Scientist: This site on the protein with UniProt accession Q56419 asks a binder to cover greasy helices while also meeting loops rich in arginine.

The target sequence is: MEGRTLEEVQEEVFKRHGVLVPKKELEDLAKALEEAGLLLTEKVEARLKEEEEKLKRERPMRLAGLSYPEGEREARAFLEAFRASYPGEGEEARVLLMPHLEPSRVPEVYGAALAALEKTPPPERIYLVGVAHRPLKEKAAALPVPFQTPFGPALPDLPALQALDALLPFELFNTPLAFREEHSLELPLFFLKGRFPEARVLPLLVARRSPELGEALKVVLRDFPGLLVLAVDLSHVGPRFGDTPLTRTLAEEARRRDLGFLERLAEGEPEAALAFLGANPTRIDGVEVVASLLPLLRERKGKVLAHRLDLEAPTLSAVGAGTLVL

The starting minibinder is: SMEEKIRELAEKLAKLAQELAELAAQGEDPEELEKKMEEFIRVVLELHELDKEKNNPEAEYWLEMTIELVWEFLDAFREGNVEDAVELLMYIAEAAEFLAEALS

The predicted pose of the binder on its target:
């Protein structure tokens, strides 16, 4: 294995997974890093330190003008268009599962979330639980600062966050930089803040399964009631994710796995949902969130409002997205 | 075993990511930097081939994060964003270390 050339390894991986990294691209990358040298490393470290200090005060929008409109008027029209893309009625949610995939790719799934929010009394606060896409120092993290949105700042619920921190065996406020570009919070927050402009937010990330987080949240939610939002995507299939090229059969299997998982959650059986995935292995972007929050999901029945398996034709890959109310 | 193979590759990847950042910072040996970059990509592709380990959920999480970070690293470079690429090497090293730890 160590004696194989890069070309030999790439051919084997391509045959099995359809993934290539052209040699020219590797050479260009090596040249760019060589030319960058010591000054670039020092510049990156200084930038990260400066950004970390800023994140102790506020979290700015990163996706305005890219995934959603920057201006408030245009942002409100954007919400209306997404609601209209889902023709159904919502249901009241105590727990809402919604995606964090690029909104324009699954508009009716976000529309279903908006429909659920229409039926939900305005909460005092929202527990927004996303998936960390950067390493965290602990199993989970929070950032107790305002998150900017086109609808104004989403203010942190400091008393609830402090109560949560006090119940955990680790420091909750541990990795500010992990929030800097975290779309699993920013994209759902746009929709939540647009619908509940007065609600405070607990912005939470999960990296690794933390039973302690779920137990602590169950206690905090009794004293600080609110809406629990799981901002998670579903199946990740195809070469982009280390799998074989997507076929019609594999897409049908991914859809069945997503729906089987969601339906078991809707029956109030989160352990059965996780066991179902263990018997039908695939990458699901929310497993660690669900596994952490079992105490909040047990015996809570609800309904699957929407699902889409979003096809990425250029990569022969797909990502599942769903809306579930409990 | 498959877990031992993944752990060894993860440890190697973490070291390679750190060495790439250090060699880039020193700027002294372009031939060595190119060799390390080629080996880095080869190890990534081997890990990518083996990313179907399903018996250890924590290891699966870190393996998936490592692979995603590598693709972000290549995308940052393709967009001409070398500063972000260097930052992502730092994240890759950390994720690969956690992967190796999960399999210890």
């Amino acid at each position: 294995m160590e004696g194989r050339t890069l070309e030999e390894v790439q051919e084997e991986v391509f045959k099995r997974h359809g993934v290539l990294v052209p040699k020219k691209e590797l050479e260009d990358l090596a040249k760019a890093l060589e030319e960058a040298g010591l000054l670039l490393t020092e510049k990156v470290e200084a930038r990260l330190k400066e950004e970390e200090e800023k994140l102790k005060r506020e979290r700015p929008m990163r996706l305005a003008g890219l995934s959603y409109p920057e201006g408030e008027r245009e942002a409100r029209a954007f919400l209306e268009a997404f609601r209209a893309s889902y023709p159904g009625e919502g249901e009241e949610a105590r727990v809402l599962l919604m995606p964090h995939l690029e909104p324009s790719r699954v508009p009716e799934v976000y529309g279903a979330a908006l429909a659920a929010l229409e039926k939900t009394p305005p909460p005092e606060r929202i527990y927004l639980v996303g998936v960390a896409h950067r390493p965290l120092k602990e199993k989970a993290a929070a950032l107790p600062v305002p998150f900017q949105t086109p609808f104004g700042p989403a203010l942190p619920d400091l008393p609830a966050l402090q109560a949560l921190d006090a119940l955990l065996p680790f420091e909750l406020f541990n990795t500010p930089l992990a929030f800097r570009e975290e779309h699993s919070l920013e994209l759902p927050l746009f929709f939540l803040k647009g619908r509940f402009p007065e609600a405070r937010v607990l912005p939470l990330l999960v990296a690794r399964r933390s039973p302690e987080l779920g137990e602590a949240l169950k206690v905090v939610l009794r004293d600080f009631p609110g809406l629990l939002v799981l901002a998670v995507d579903l199946s990740h299939v195809g070469p982009r994710f280390g799998d074989t090229p997507l076929t019609r059969t594999l897409a049908e299997e991914a859809r069945r796995r997503d729906l089987g998982f969601l339906e078991r959650l809707a029956e109030g059986e989160p352990e059965a949902a996780l066991a179902f995935l263990g018997a039908n292995p695939t990458r699901i972007d929310g497993v660690e969130v669900v596994a952490s929050l079992l105490p909040l999901l047990r015996e809570r029945k609800g309904k699957v409002l929407a699902h889409r398996l979003d096809l990425e034709a250029p990569t022969l890959s797909a990502v599942g997205a769903g809306t579930l109310v409990l | 075993s498959m877990e031992e193979k993944i752990r060894e590759l993860a440890e190697k990847l973490a070291k390679l990511a750190q060495e790439l950042a250090e060699l880039a910072a020193q700027g002294e040996d372009p031939e060595e930097l190119e060799k390390k970059m080629e080996e880095f990509i080869r190890v990534v592709l081997e890990l990518h081939e083996l990313d179907k380990e399903k018996n250890n959920p924590e290891a699966e999480y870190w393996l998936e994060m490592t692979i995603e970070l590598v693709w972000e690293f290549l995308d940052a470079f393709r967009e001409g964003n070398v500063e972000d690429a260097v930052e992502l090497l730092m994240y890759i090293a950390e994720a690969a270390e956690f992967l190796a730890e999960a399999l210890s």

Colleague: The structures and binding outcomes here all come from a predictive model, and none is measured.

Scientist: In the first trial, do the binder substitutions L33I and H48Y push affinity up or down?

Colleague: Up, by prediction, so this becomes the incumbent. H48 touches target H17 and G242; the longer tyrosine also reaches V13 and V19 and hydrogen-bonds to the P239 backbone. I33 trades target L33 for A30. The tyrosine may help by bridging helix and loop, but neither substitution is isolated.

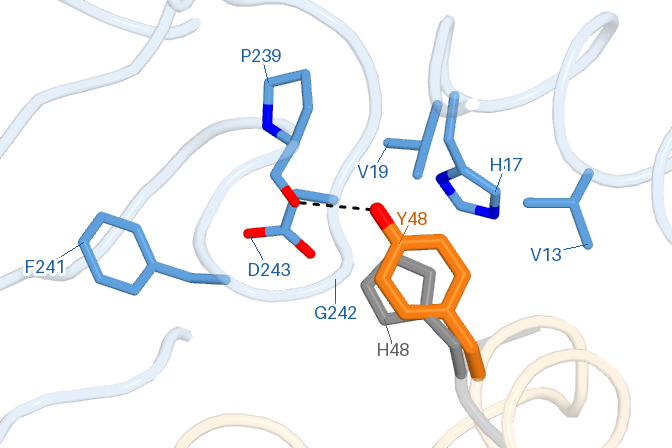
H48Y beside target V13, H17, V19 and P239, with the old side chain gray, the new orange and target residues blue. These views use one predicted model apiece and draw its polar contacts as dashes; only those that persist from model to model count as bonds in the text.

Scientist: How does E64Q look for binding?

Colleague: Poor; predicted binding deteriorates, so E64 stays. Its salt bridge with target R283 becomes a hydrogen bond from a neutral amide, suggesting that charge helps in this design.

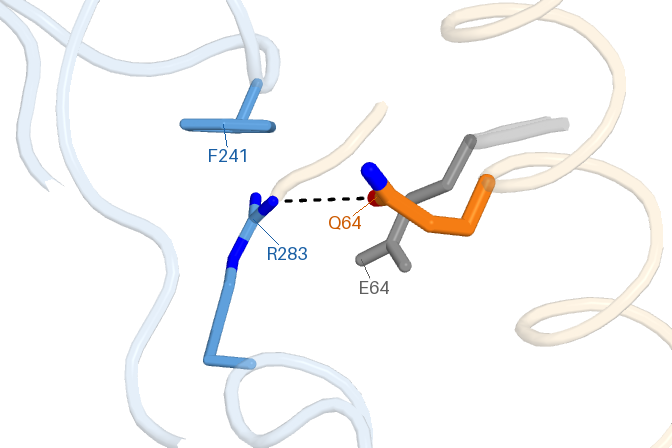
E64Q beside target F241 and R283.

Scientist: True or false: with E38Y, K52I and M65L, the binder no longer binds as well as the incumbent.

Colleague: True, it is predicted to bind far less well. In the incumbent, E38 meets target L6 and pairs with K23, K52 grazes target F241, and M65 lies against target H133 to P135. The variant cannot be placed reliably, so contacts cannot identify the cause.

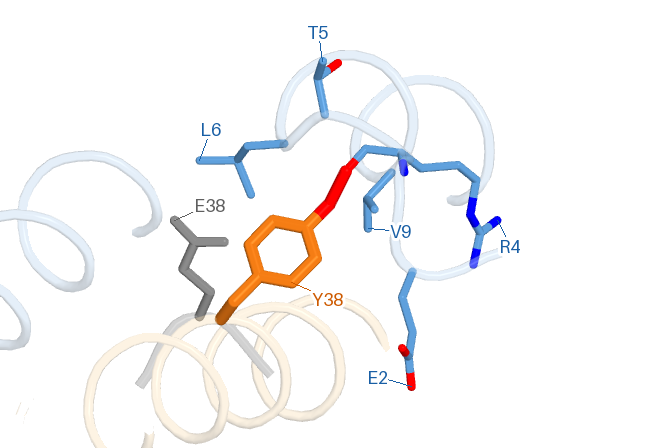
E38Y near target R4, L6 and V9, with the old binder laid onto the new pose.

Scientist: Is complex formation favoured or disfavoured by A25G with S104D?

Colleague: Neither, in the model, and the incumbent stands. Loop position 25 trades a glancing contact with target L38 for a backbone hydrogen bond to L39, while position 104 has no lasting contact either way.

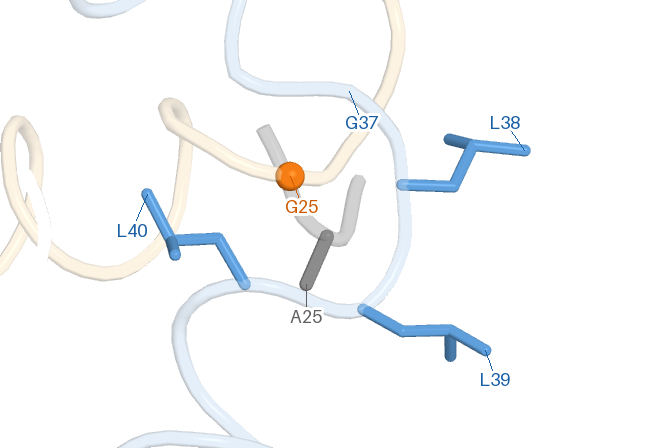
A25G beside target G37, L38, L39 and L40.

Scientist: Is the variant with A25G, K52R and M65L a weaker or stronger partner?

Colleague: Stronger, the prediction says, and all three carry forward. The G25 backbone hydrogen-bonds to target T41, and R52, like the lysine, only brushes the target. L65 keeps target H133 and P135 but leaves R134. These small shifts don't single out a cause.

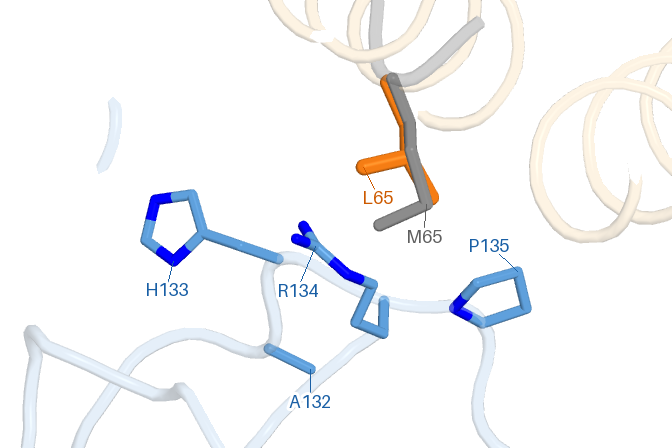
M65L beside target H133, R134 and P135.

Scientist: I'd welcome your opinion on whether W71E moves affinity up or down.

Colleague: Neither direction, as computed, and W71 stays. Tryptophan covers target V19, P239 and R240, with hydrogen bonds to the last two backbones; glutamate merely rests against R240. The contacts don't explain why this costs so little.

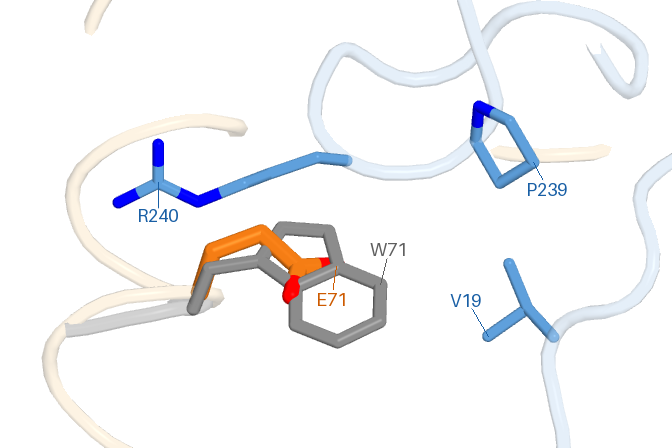
W71E beside target V19, P239 and R240.

Scientist: How do the reversions I33L and L65M look?

Colleague: Unremarkable, with predicted binding unchanged, so neither is kept. Leucine adds target A30 and methionine regains target R134. Both positions seem to accept similar hydrophobic side chains.

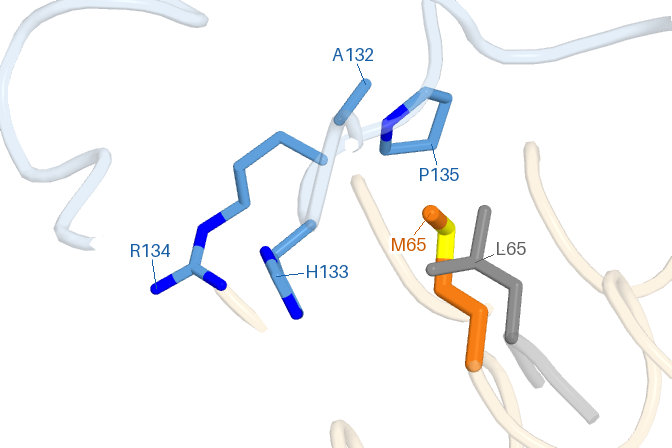
L65M beside target A132 through P135.

Scientist: True or false: E34K with L65M binds less well than the incumbent.

Colleague: True, though the predicted loss is slight. Binder E34 rests on target A30, whereas lysine only skims target E27 and A30. M65 regains target R134, and binder D75 loses its salt bridge to target R240. Which change matters is unclear.

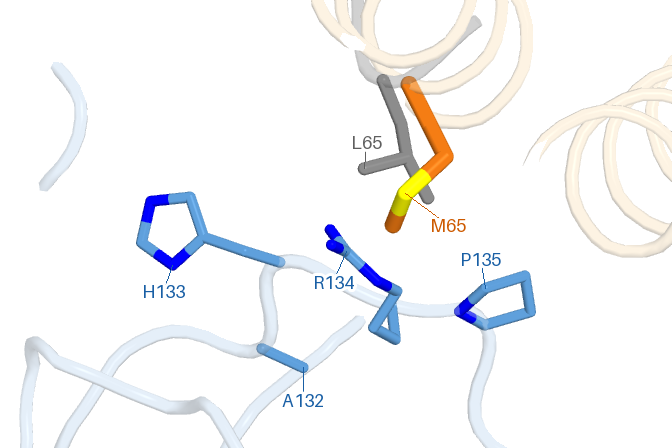
L65M against target H133, R134 and P135.

Scientist: Do M37L, L65M and R78M together favour complex formation or disfavour it?

Colleague: They disfavour it in the model, and are dropped. L37 keeps target L26 and L29 and adds A30, while M65 again reaches target R134. M78 still touches target E25 but cannot form the arginine's salt bridge, a plausible though unproven cause.

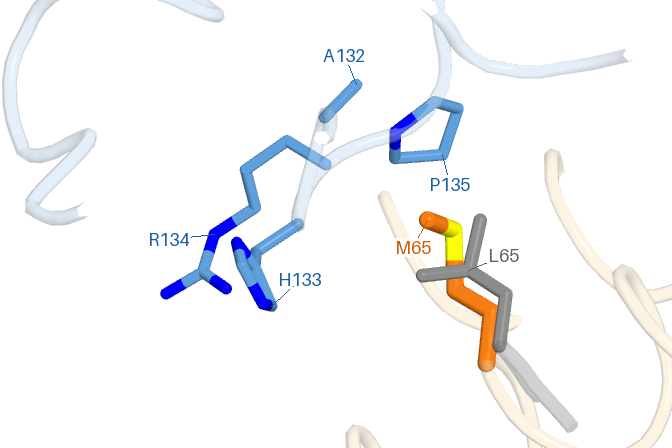
L65M with target A132, H133, R134 and P135.

Scientist: Does E34K with D84K make a weaker or stronger partner?

Colleague: Stronger, it appears from the prediction, and this is the new incumbent. Position 84 switches its salt bridge from target R47 to E181, despite the nearby positive charges of target R134 and R180. K34 again makes little contact, so I suspect the new pairing, though K84 isn't tested alone.

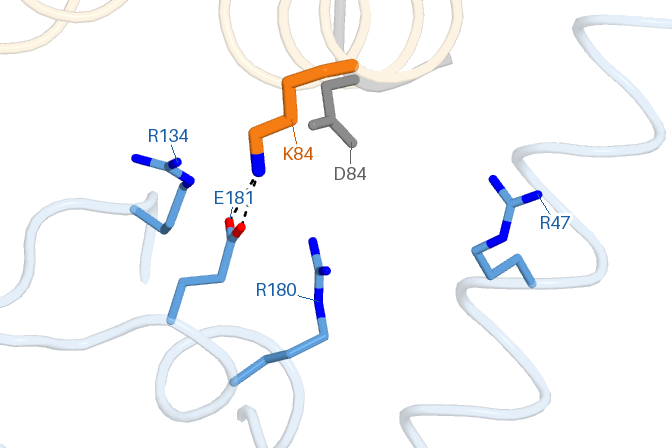
D84K among target R47, R134, R180 and E181.

Scientist: Does I33L by itself push affinity up or down?

Colleague: Neither, by prediction, so I33 remains. Leucine keeps target A30 and E34 and adds target L33. Either isomer seems to cover this patch adequately.

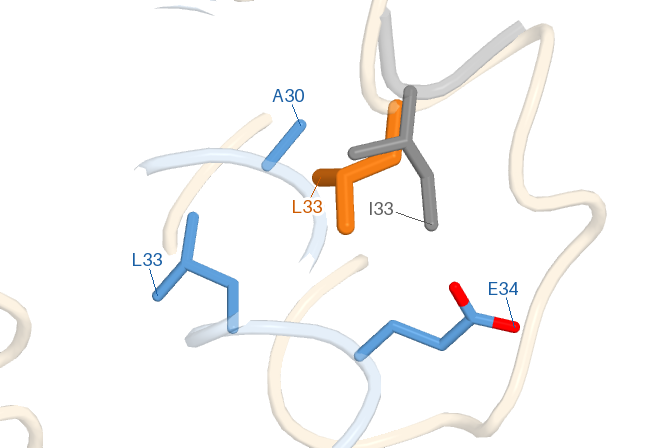
I33L beside target A30, L33 and E34.

Scientist: How does E64Q with S104D look for binding?

Colleague: Unremarkable; modelled binding is about the same, and the incumbent holds. D104 has no steady partner. Q64 again swaps the salt bridge to target R283 for a hydrogen bond, but now also leans on target F241. That may offset the loss, so the value of this charge seems to depend on context.

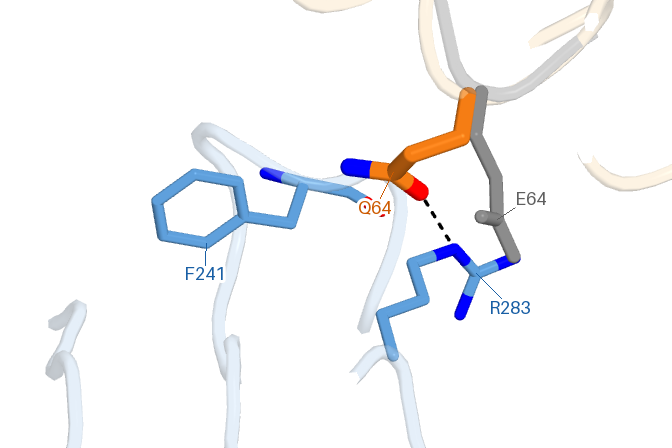
E64Q next to target F241 and R283.

Scientist: True or false: with Q26D, V44F and L88M, binding falls below the incumbent's.

Colleague: True, and the predicted drop is large, with no trustworthy placement on the target. Beforehand, binder Q26 and V44 have no stable target contact, and L88 just grazes target R134. A bulky phenylalanine might disturb the binder's own helix packing, but that is conjecture.

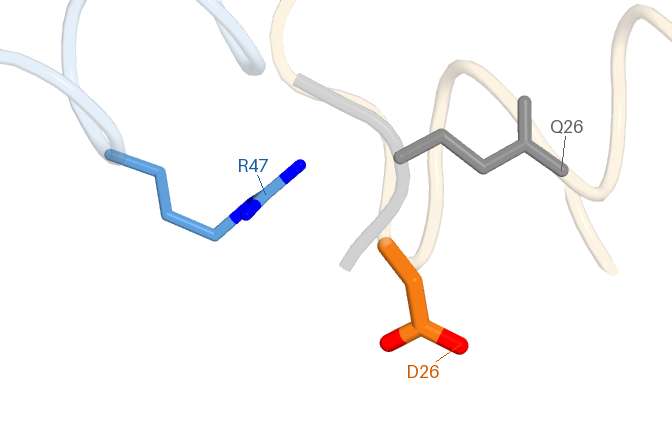
Q26D with target R47, the old binder laid onto the new pose.

Scientist: Is complex formation favoured or disfavoured by A21H, Y48T and R52K?

Colleague: Neither, as modelled, so none is adopted. Threonine keeps only target G242, losing the tyrosine's broad packing and hydrogen bond. However, K52 gains a salt bridge to target D243 and contact with P281, and H21 adds a hydrogen bond to target E45. Gains and losses may cancel.

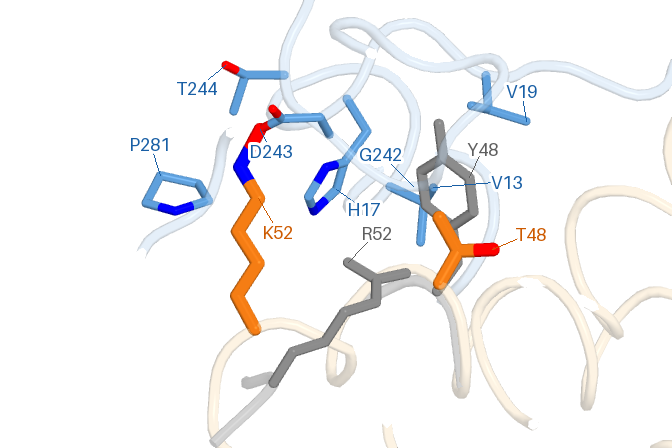
Y48T and R52K near target V13, H17, G242, D243 and P281.

Scientist: Which design comes out best overall?

Colleague: The one carrying A25G, L33I, E34K, H48Y, K52R, M65L and D84K. It is predicted to bind far better than the start, with a confidently modelled interface.

Its sequence is: SMEEKIRELAEKLAKLAQELAELAGQGEDPEEIKKKMEEFIRVVLELYELDREKNNPEAEYWLELTIELVWEFLDAFREGNVEKAVELLMYIAEAAEFLAEALS

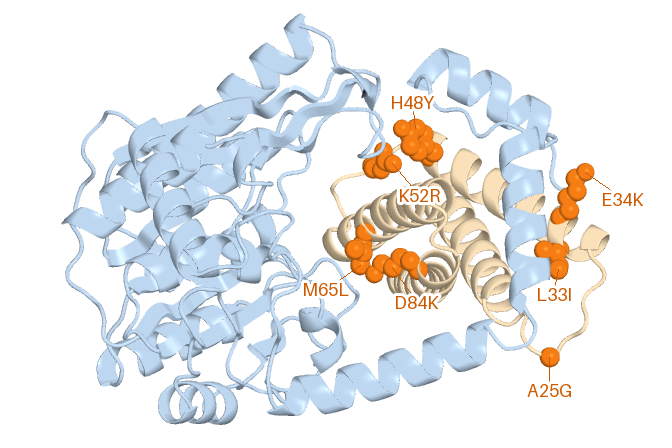
The final complex, with the target pale blue, the binder pale orange and side chains that differ from the start as orange spheres.

Scientist: So what does this target want from a binder?

Colleague: The predictions favour hydrophobic cover for the target's helices, supplied by binder M37, I41, L45, F73, F77, V86 and M90. Binder position 33 takes isoleucine or leucine, and 65 leucine or methionine. Tyrosine at 48 spans helix and loop, though threonine is tolerated alongside other changes, and W71 is replaceable despite its broad contact.

Around these, the favoured design pairs charges: binder E64 with target R283, binder R78 with target E25, and binder K84 with target E181. Avoid neutralising 64 or 78 without compensation. Above all, avoid the combinations E38Y, K52I and M65L, or Q26D, V44F and L88M. Each puts a new aromatic into the binder's second helix, although neither trial isolates that as the cause.